# Designing a minibinder for a mycobacterial HTH hxlR-type domain-containing protein

Target sequence: MFVAGRHVRSRPVRDVCALQAVLAIISNKWVPAVFEHLSGATELSYGDLYRRINGASRKMLSATLRNLVRDGLVQRSPRTGPPPQRVYYRLTNLGRSLVDSLDGLHAWADSHVHVIEAARQPRAD

Starting minibinder: SMSKKEELEEMKRELEEIYRRFEKILEEVTSGSGSPRTRELARIIRSIMKEIQEAIDFLEDLIKSQ

In silico complex, binder last:
Amino acid sequence: MFVAGRHVRSRPVRDVCALQAVLAIISNKWVPAVFEHLSGATELSYGDLYRRINGASRKMLSATLRNLVRDGLVQRSPRTGPPPQRVYYRLTNLGRSLVDSLDGLHAWADSHVHVIEAARQPRAD
Amino acid sequence: SMSKKEELEEMKRELEEIYRRFEKILEEVTSGSGSPRTRELARIIRSIMKEIQEAIDFLEDLIKSQ
């Protein structure tokens, strides 16, 4: 059943992948990309994130990180070590829990979508 | 190999566990126990949980039809 104002019908399990789309639309389409890259590392500098997230302007990435820091999902750490002096970002414990749960949901959907689609029969087209 | 019904039941149990993980996150977000104090994040998490519940309900219907 589409409750988000599109259609009133039963939702197939493949619409679990739509959860990523809803998250991206509601919270900022760059949030999933930031989560992906931070989950694969202990921490990343701003420049590392910018290079990994092609397509985001510096302004959009900075705003996304600022919001994630304000929400307690990402921690910002300036470093005083050898030049170049960099600002690093990492997931907080809360941020890690959220990312792990989203990853679990995504993996569940990827592993099972064919089973659900085979069981569901609205149409082949 | 598992029966189709048993496979669907395992899928449902896995999804229910994922739902509970989001519940714990939502509780932390809304409790103020060192968590962020954002209504927007709570709204997003609730939206995800609603979609998961709808998928669980769909699996329940499939299991009954086996």

Every structure here, and every gain, loss or tie in binding, is a computational estimate rather than a measurement.

## The binder's second helix

The starting design is the reference. Is binding expected to hold, rise or fall with I to Y at position 44, E to L at 51 and E to R at 54? Binder I44 touches target I26, binder E51 forms a salt bridge with target R11, and binder E54 has no stable partner.

Result: Likely to fall. Y44 still touches target I26, L51 meets target A18, and R54 remains unpaired. The salt bridge seems to be given up for little new packing.

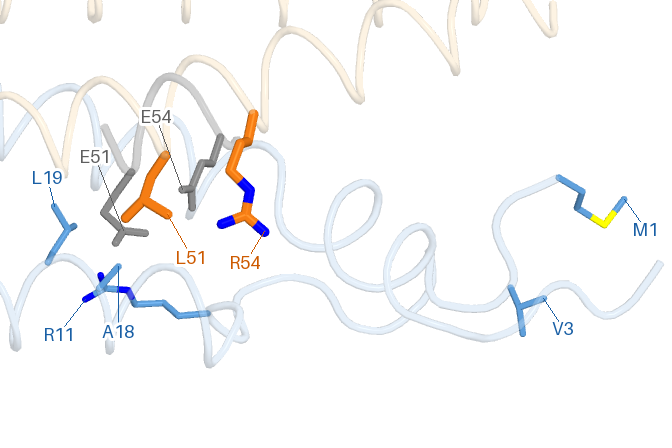
E to L at 51 and E to R at 54 near target R11, A18 and L19, with old side chains gray, new ones orange and target residues blue. These views use one predicted model apiece and draw its polar contacts as dashes; some don't hold up in repeat predictions, and the text doesn't count them.

Would I to W at position 44, E to A at 51 and F to E at 58 improve on the reference? The old residues meet target I26, R11, and I116 and R120, respectively.

Result: Yes, a predicted improvement, and this becomes the reference. The binder shifts: W44 lies against target V31, L98 and L102, A51 grazes target V22 and I25, and E58 hydrogen-bonds to the backbone of target L19. The broad tryptophan ring plausibly suits that hydrophobic patch, though no mutation is tested alone.

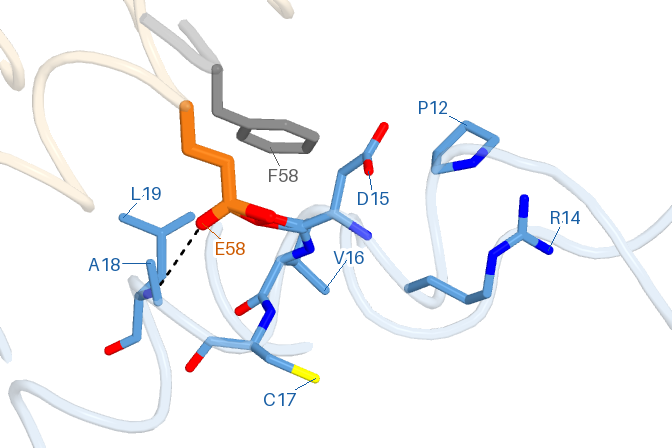
F to E at 58 near target C17, A18 and L19.

## The target's face from L94 to W108

How would you characterise L to F at position 15, E to R at 28 and R to H at 37? Binder L15 rests on target W108, binder E28 on target L94, and binder R37 on target N67 and the like-charged R70.

Result: Greatly impaired predicted binding. F15 reaches target L19, L105 and W108, R28 retains target L94, and H37 retains only target N67. These contacts do not explain so large a drop.

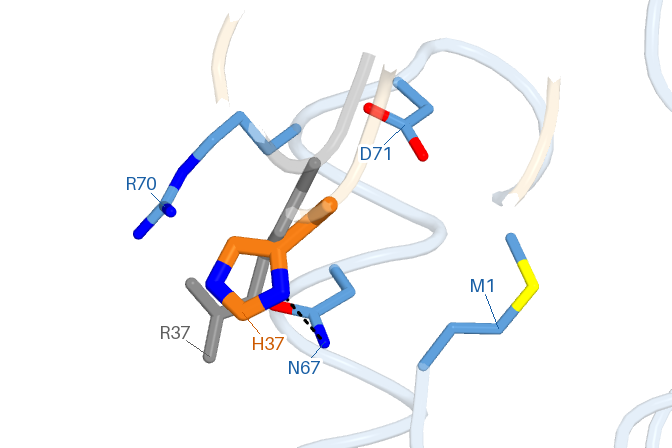
R to H at 37 near target N67, R70 and D71.

Should we expect to keep, gain or lose binding with F to M at position 22 and L to F at 59? Binder F22 sits against target L98, S101 and L102, while binder L59 only brushes target L19 and W108.

Result: Likely to lose binding. F59 engages target W108 and I116, but M22 loses target L102, and binder W44 leaves target L98. Flexible methionine may fill this site less well than an aromatic ring.

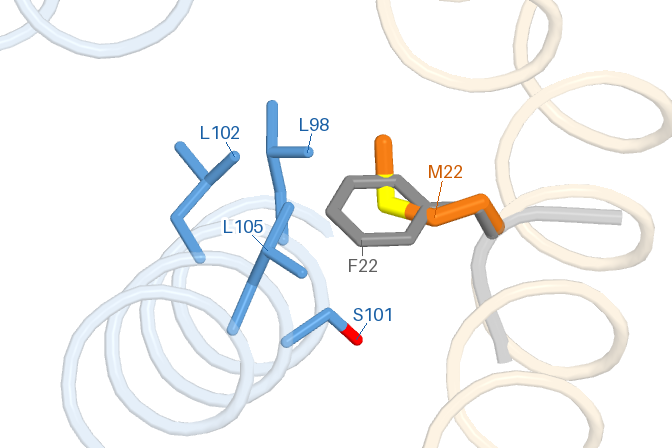
F to M at 22 among target L98, S101, L102 and L105.

Would the reference be bettered by L to F at position 15 and F to L at 22? Binder L15 contacts target W108, and binder F22 contacts target L98, S101 and L102.

Result: No, a large predicted setback. No reliable bound arrangement emerges, so there are no contacts to interpret. The swap preserves composition, suggesting that the placement of each hydrophobic shape matters.

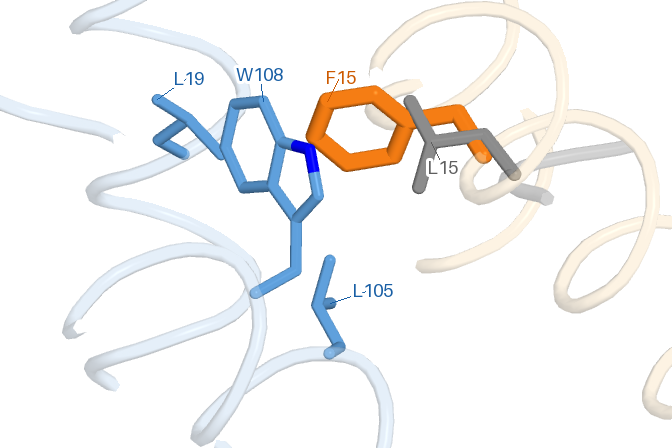
L to F at 15 near target L19, L105 and W108.

What is the effect of F to Q at position 22, L to W at 41 and I to E at 48? Binder F22 covers target L98, S101 and L102, binder L41 touches target D71 and L73, and binder I48 touches target I25.

Result: Severely impaired binding is predicted. Q22 hydrogen-bonds to target S101 but loses the leucines, W41 adds target L98, and E48 stays against target I25. Placing polar groups on hydrophobic surface probably costs more than the hydrogen bond returns.

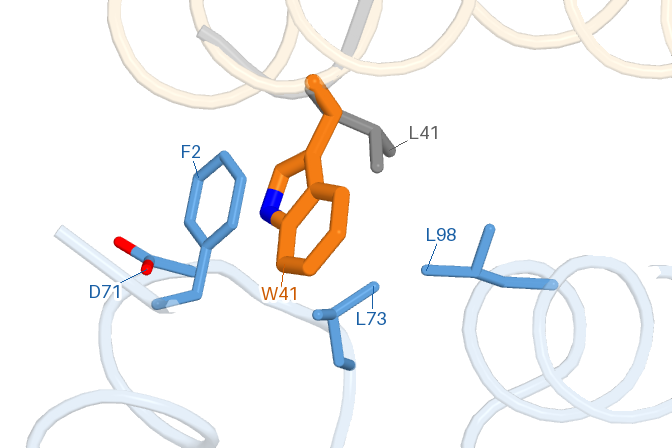
L to W at 41 near target D71, L73 and L98, with the old binder overlaid on the new pose.

## The edge near target V115

Is binding expected to hold, rise or fall with E to K at position 7, L to F at 8 and E to R at 54? Binder E7 hydrogen-bonds to target H114 and touches V115. Binder L8 and E54 only graze target V115 and A18, respectively.

Result: Likely to hold, and the reference stays. K7 loses steady contact, F8 settles on target V115 and A119, and R54 still skims target A18. These positions may be tolerant, or their effects may cancel.

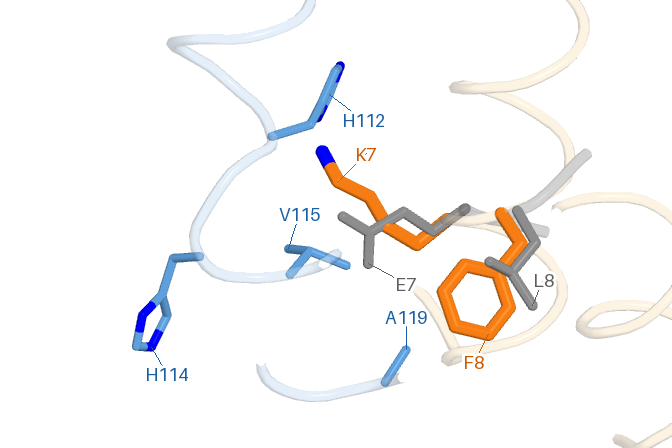
L to F at 8 and E to K at 7 near target H114, V115 and A119.

## The first helix and binder position 58

Would L to I at position 15, I to Y at 25 and E to W at 58 make a better design? Binder L15 meets target W108, binder I25 meets target L94, S97 and L98, and binder E58 hydrogen-bonds to the backbone of target L19.

Result: No, a major predicted setback. The binder finds no dependable placement. Altered packing at 15 or 25 could be responsible, as could losing glutamate's backbone bond.

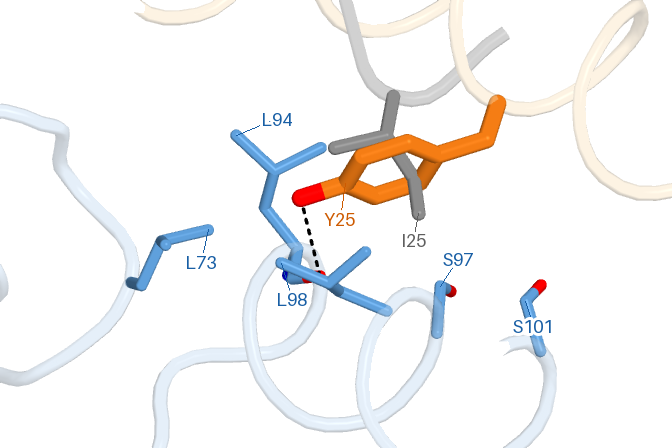
I to Y at 25 near target L94, S97 and L98.

How would you characterise L to T at position 15 with E to L at 58? Binder L15 leans on target W108, and binder E58 touches target L19 and bonds to its backbone.

Result: Greatly impaired predicted binding, again without a trustworthy complex. Threonine offers less hydrophobic surface, and a leucine side chain cannot hydrogen-bond, so either mutation might remove an anchor.

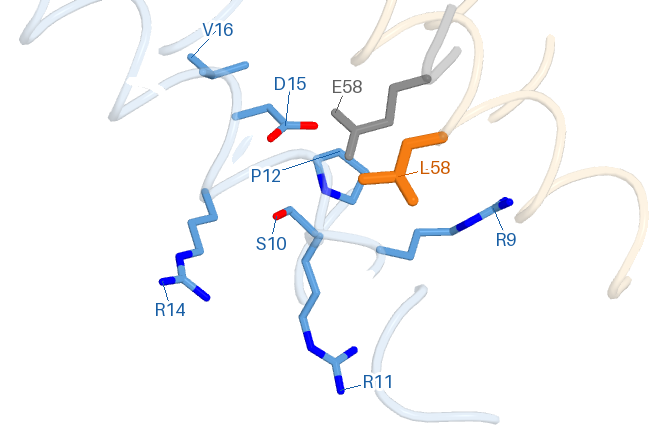
E to L at 58 near target R11, P12, R14 and V16.

Should we expect to keep, gain or lose binding with I to Y at position 25 and E to D at 28? Binder I25 lies on target L94, S97 and L98, and binder E28 also reaches target L94.

Result: Likely to lose a great deal. Y25 keeps the same partners, but the shorter D28 has none. Binder F22, L41 and W44 lose target L98, D71 and L102, respectively, hinting that the bulky tyrosine disturbs nearby packing.

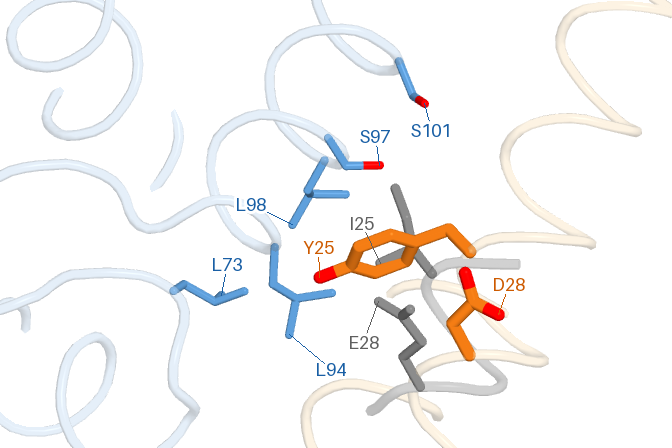
I to Y at 25 and E to D at 28 near target L94, S97 and L98.

## Target L105 and the patch around D71

Would I to P at position 18 and L to E at 62 improve on the reference? Binder I18 contacts target L105 and W108, while binder L62 just reaches target A119.

Result: No, a predicted setback. P18 only grazes target L105, and E62 has no lasting contact. Proline lacks the backbone NH that a helix needs, so it may distort the first helix.

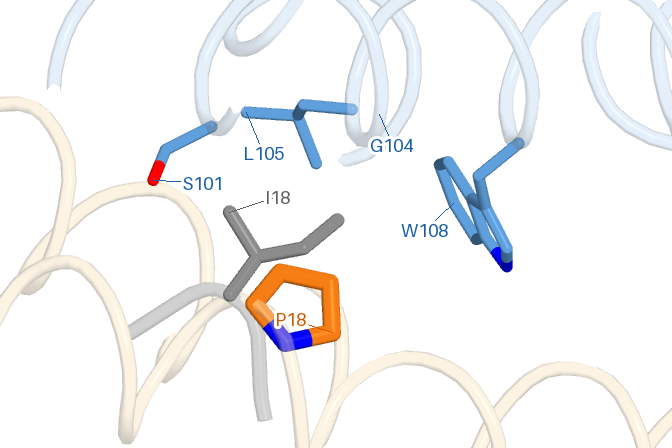
I to P at 18 near target L105 and W108.

What is the effect of I to V at position 18 and L to N at 41? Binder I18 touches target L105 and W108, and binder L41 touches target D71 and L73.

Result: Improved predicted binding, making this the reference. V18 keeps only target L105. N41 preserves leucine's contacts and adds hydrogen bonds to target D71 and the backbone of N67. Binder F22 gains target L105, and binder E14 moves its hydrogen bond from target H112 to W108. Asparagine plausibly satisfies polar groups that leucine cannot, though the valine may contribute.

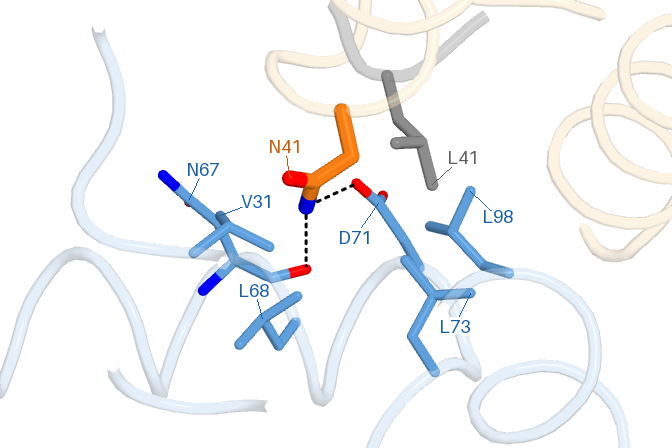
L to N at 41 near target N67, D71 and L73.

Is binding expected to hold, rise or fall with F to Q at position 22, E to I at 28 and A to Y at 55? Binder F22 now spans target L98, S101, L102 and L105. Binder E28 meets target L94, and binder A55 meets target A18.

Result: Likely to fall sharply. The complex cannot be modelled with confidence. Losing the hydrophobic ring at 22 is a reasonable suspect, though tyrosine might also crowd position 55.

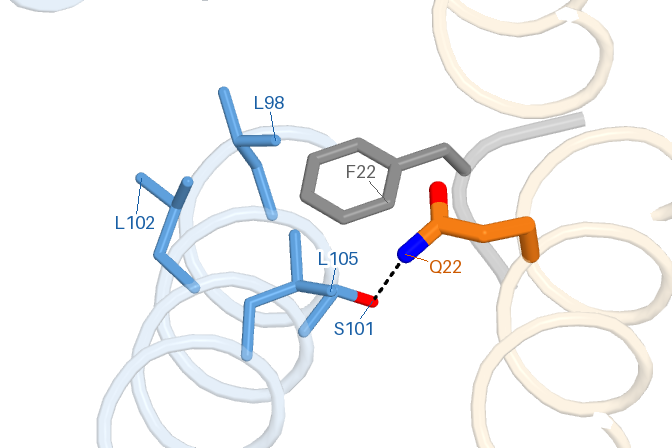
F to Q at 22 among target L98, S101, L102 and L105.

Would the reference be bettered by I to V at position 25, N to L at 41 and A to V at 55? Binder I25 touches target L94, S97 and L98, binder N41 hydrogen-bonds to target N67 and D71, and binder A55 touches target A18.

Result: No, a predicted step back. V25 loses target L94, V55 keeps target A18, and L41 touches target D71 and L73 without hydrogen bonding. This supports a role for asparagine without isolating it.

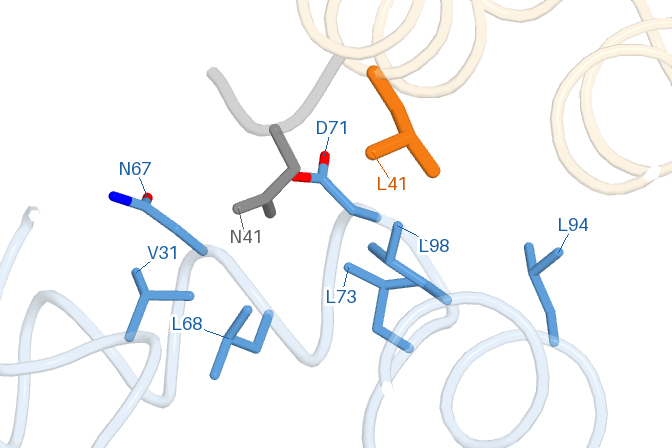
N to L at 41 near target N67, D71 and L73.

## The periphery of the interface

How would you characterise M to I at position 11, E to Q at 28 and R to F at 39? Binder M11 spans target W108, H112, V115 and I116, and binder E28 touches target L94. Binder R39 forms a salt bridge with target D71, close to the like-charged R70.

Result: Impaired predicted binding. I11 no longer reaches target I116, Q28 retains target L94, and F39 has no steady partner. The shorter reach and missing salt bridge may both count.

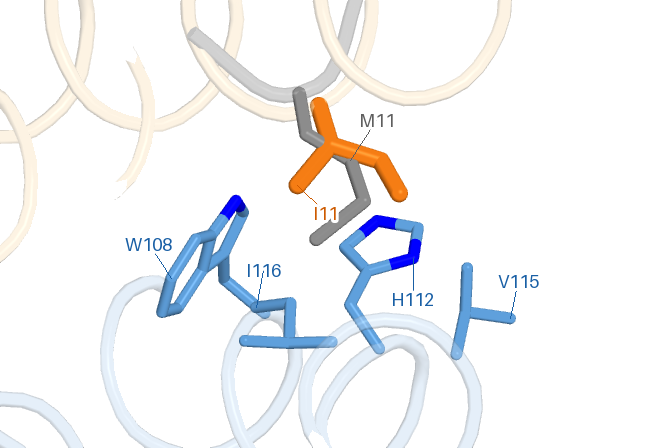
M to I at 11 near target W108, H112, V115 and I116.

Should we expect to keep, gain or lose binding with E to Q at position 7 and E to R at 40? Binder E7 touches target V115, and binder E40 forms a salt bridge with target K29.

Result: Likely to lose much of it. Q7 loses contact, while R40 pairs with target D71 but approaches the positive R70. An earlier design drops binder E7 without predicted harm, making the charge reversal at 40 the likelier cause.

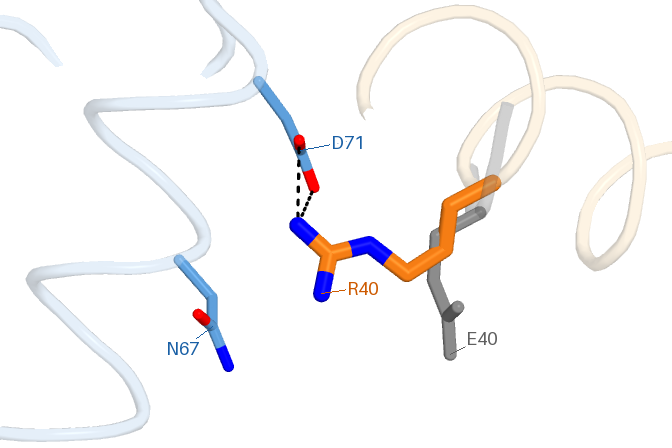
E to R at 40 near target N67 and D71, with the old binder overlaid on the new pose.

Would E to Q at position 14 and A to V at 51 make a better design? Binder E14 rests on target W108 and hydrogen-bonds to it, and binder A51 touches target V22.

Result: No, a predicted setback. Q14 touches target W108 without the bond. V51 meets target A21, V22 and I25, but binder W44 loses a hydrogen bond to the backbone of target I25. The extra bulk may nudge the second helix away.

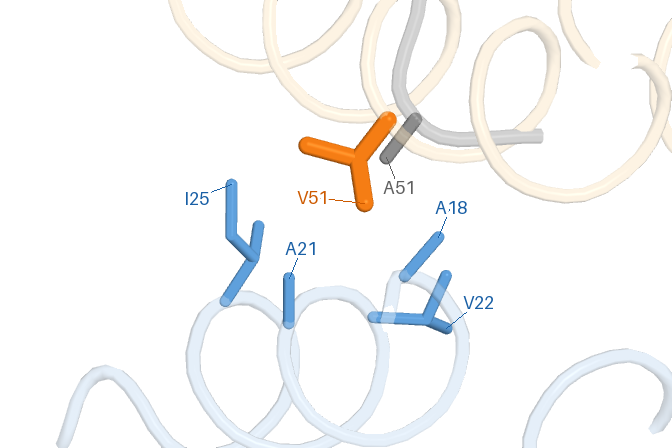
A to V at 51 near target A18, A21, V22 and I25.

## What the target wants

The best predicted design carries I to V at position 18, L to N at 41, I to W at 44, E to A at 51 and F to E at 58.

Its sequence: SMSKKEELEEMKRELEEVYRRFEKILEEVTSGSGSPRTRENARWIRSIMKAIQEAIDELEDLIKSQ

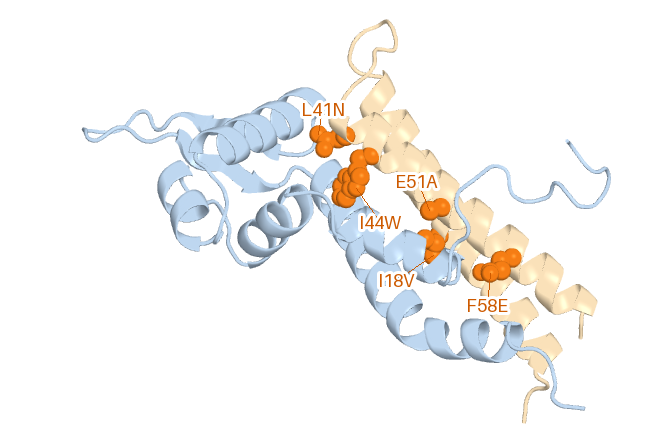
The final complex, with the target pale blue, the binder pale orange and side chains that differ from the start as orange spheres.

Mutations come in groups, so individual preferences are inferences. The predictions favor a hydrophobic stripe on the binder's first helix: M11 and L15 against target W108, V18 against target L105, aromatic F22 between target L98 and L105, and I25 against target L94 and L98. On the second helix, they favor a large tryptophan at 44, against target I26, V31, P32 and L102, and small alanines at 51 and 55.

Around this core, they favor matched polar groups. Binder N41 and R39 engage target D71, binder E40 pairs with target K29, and binder E14 bonds to target W108. In the final model, binder E58 reaches target R120 and the backbone of A18.

The predictions argue against replacing binder L15, F22, I25 or E28, since every design that does so fares worse. They also discourage proline at 18, positive charge at 40 and extra bulk at 51 or 55.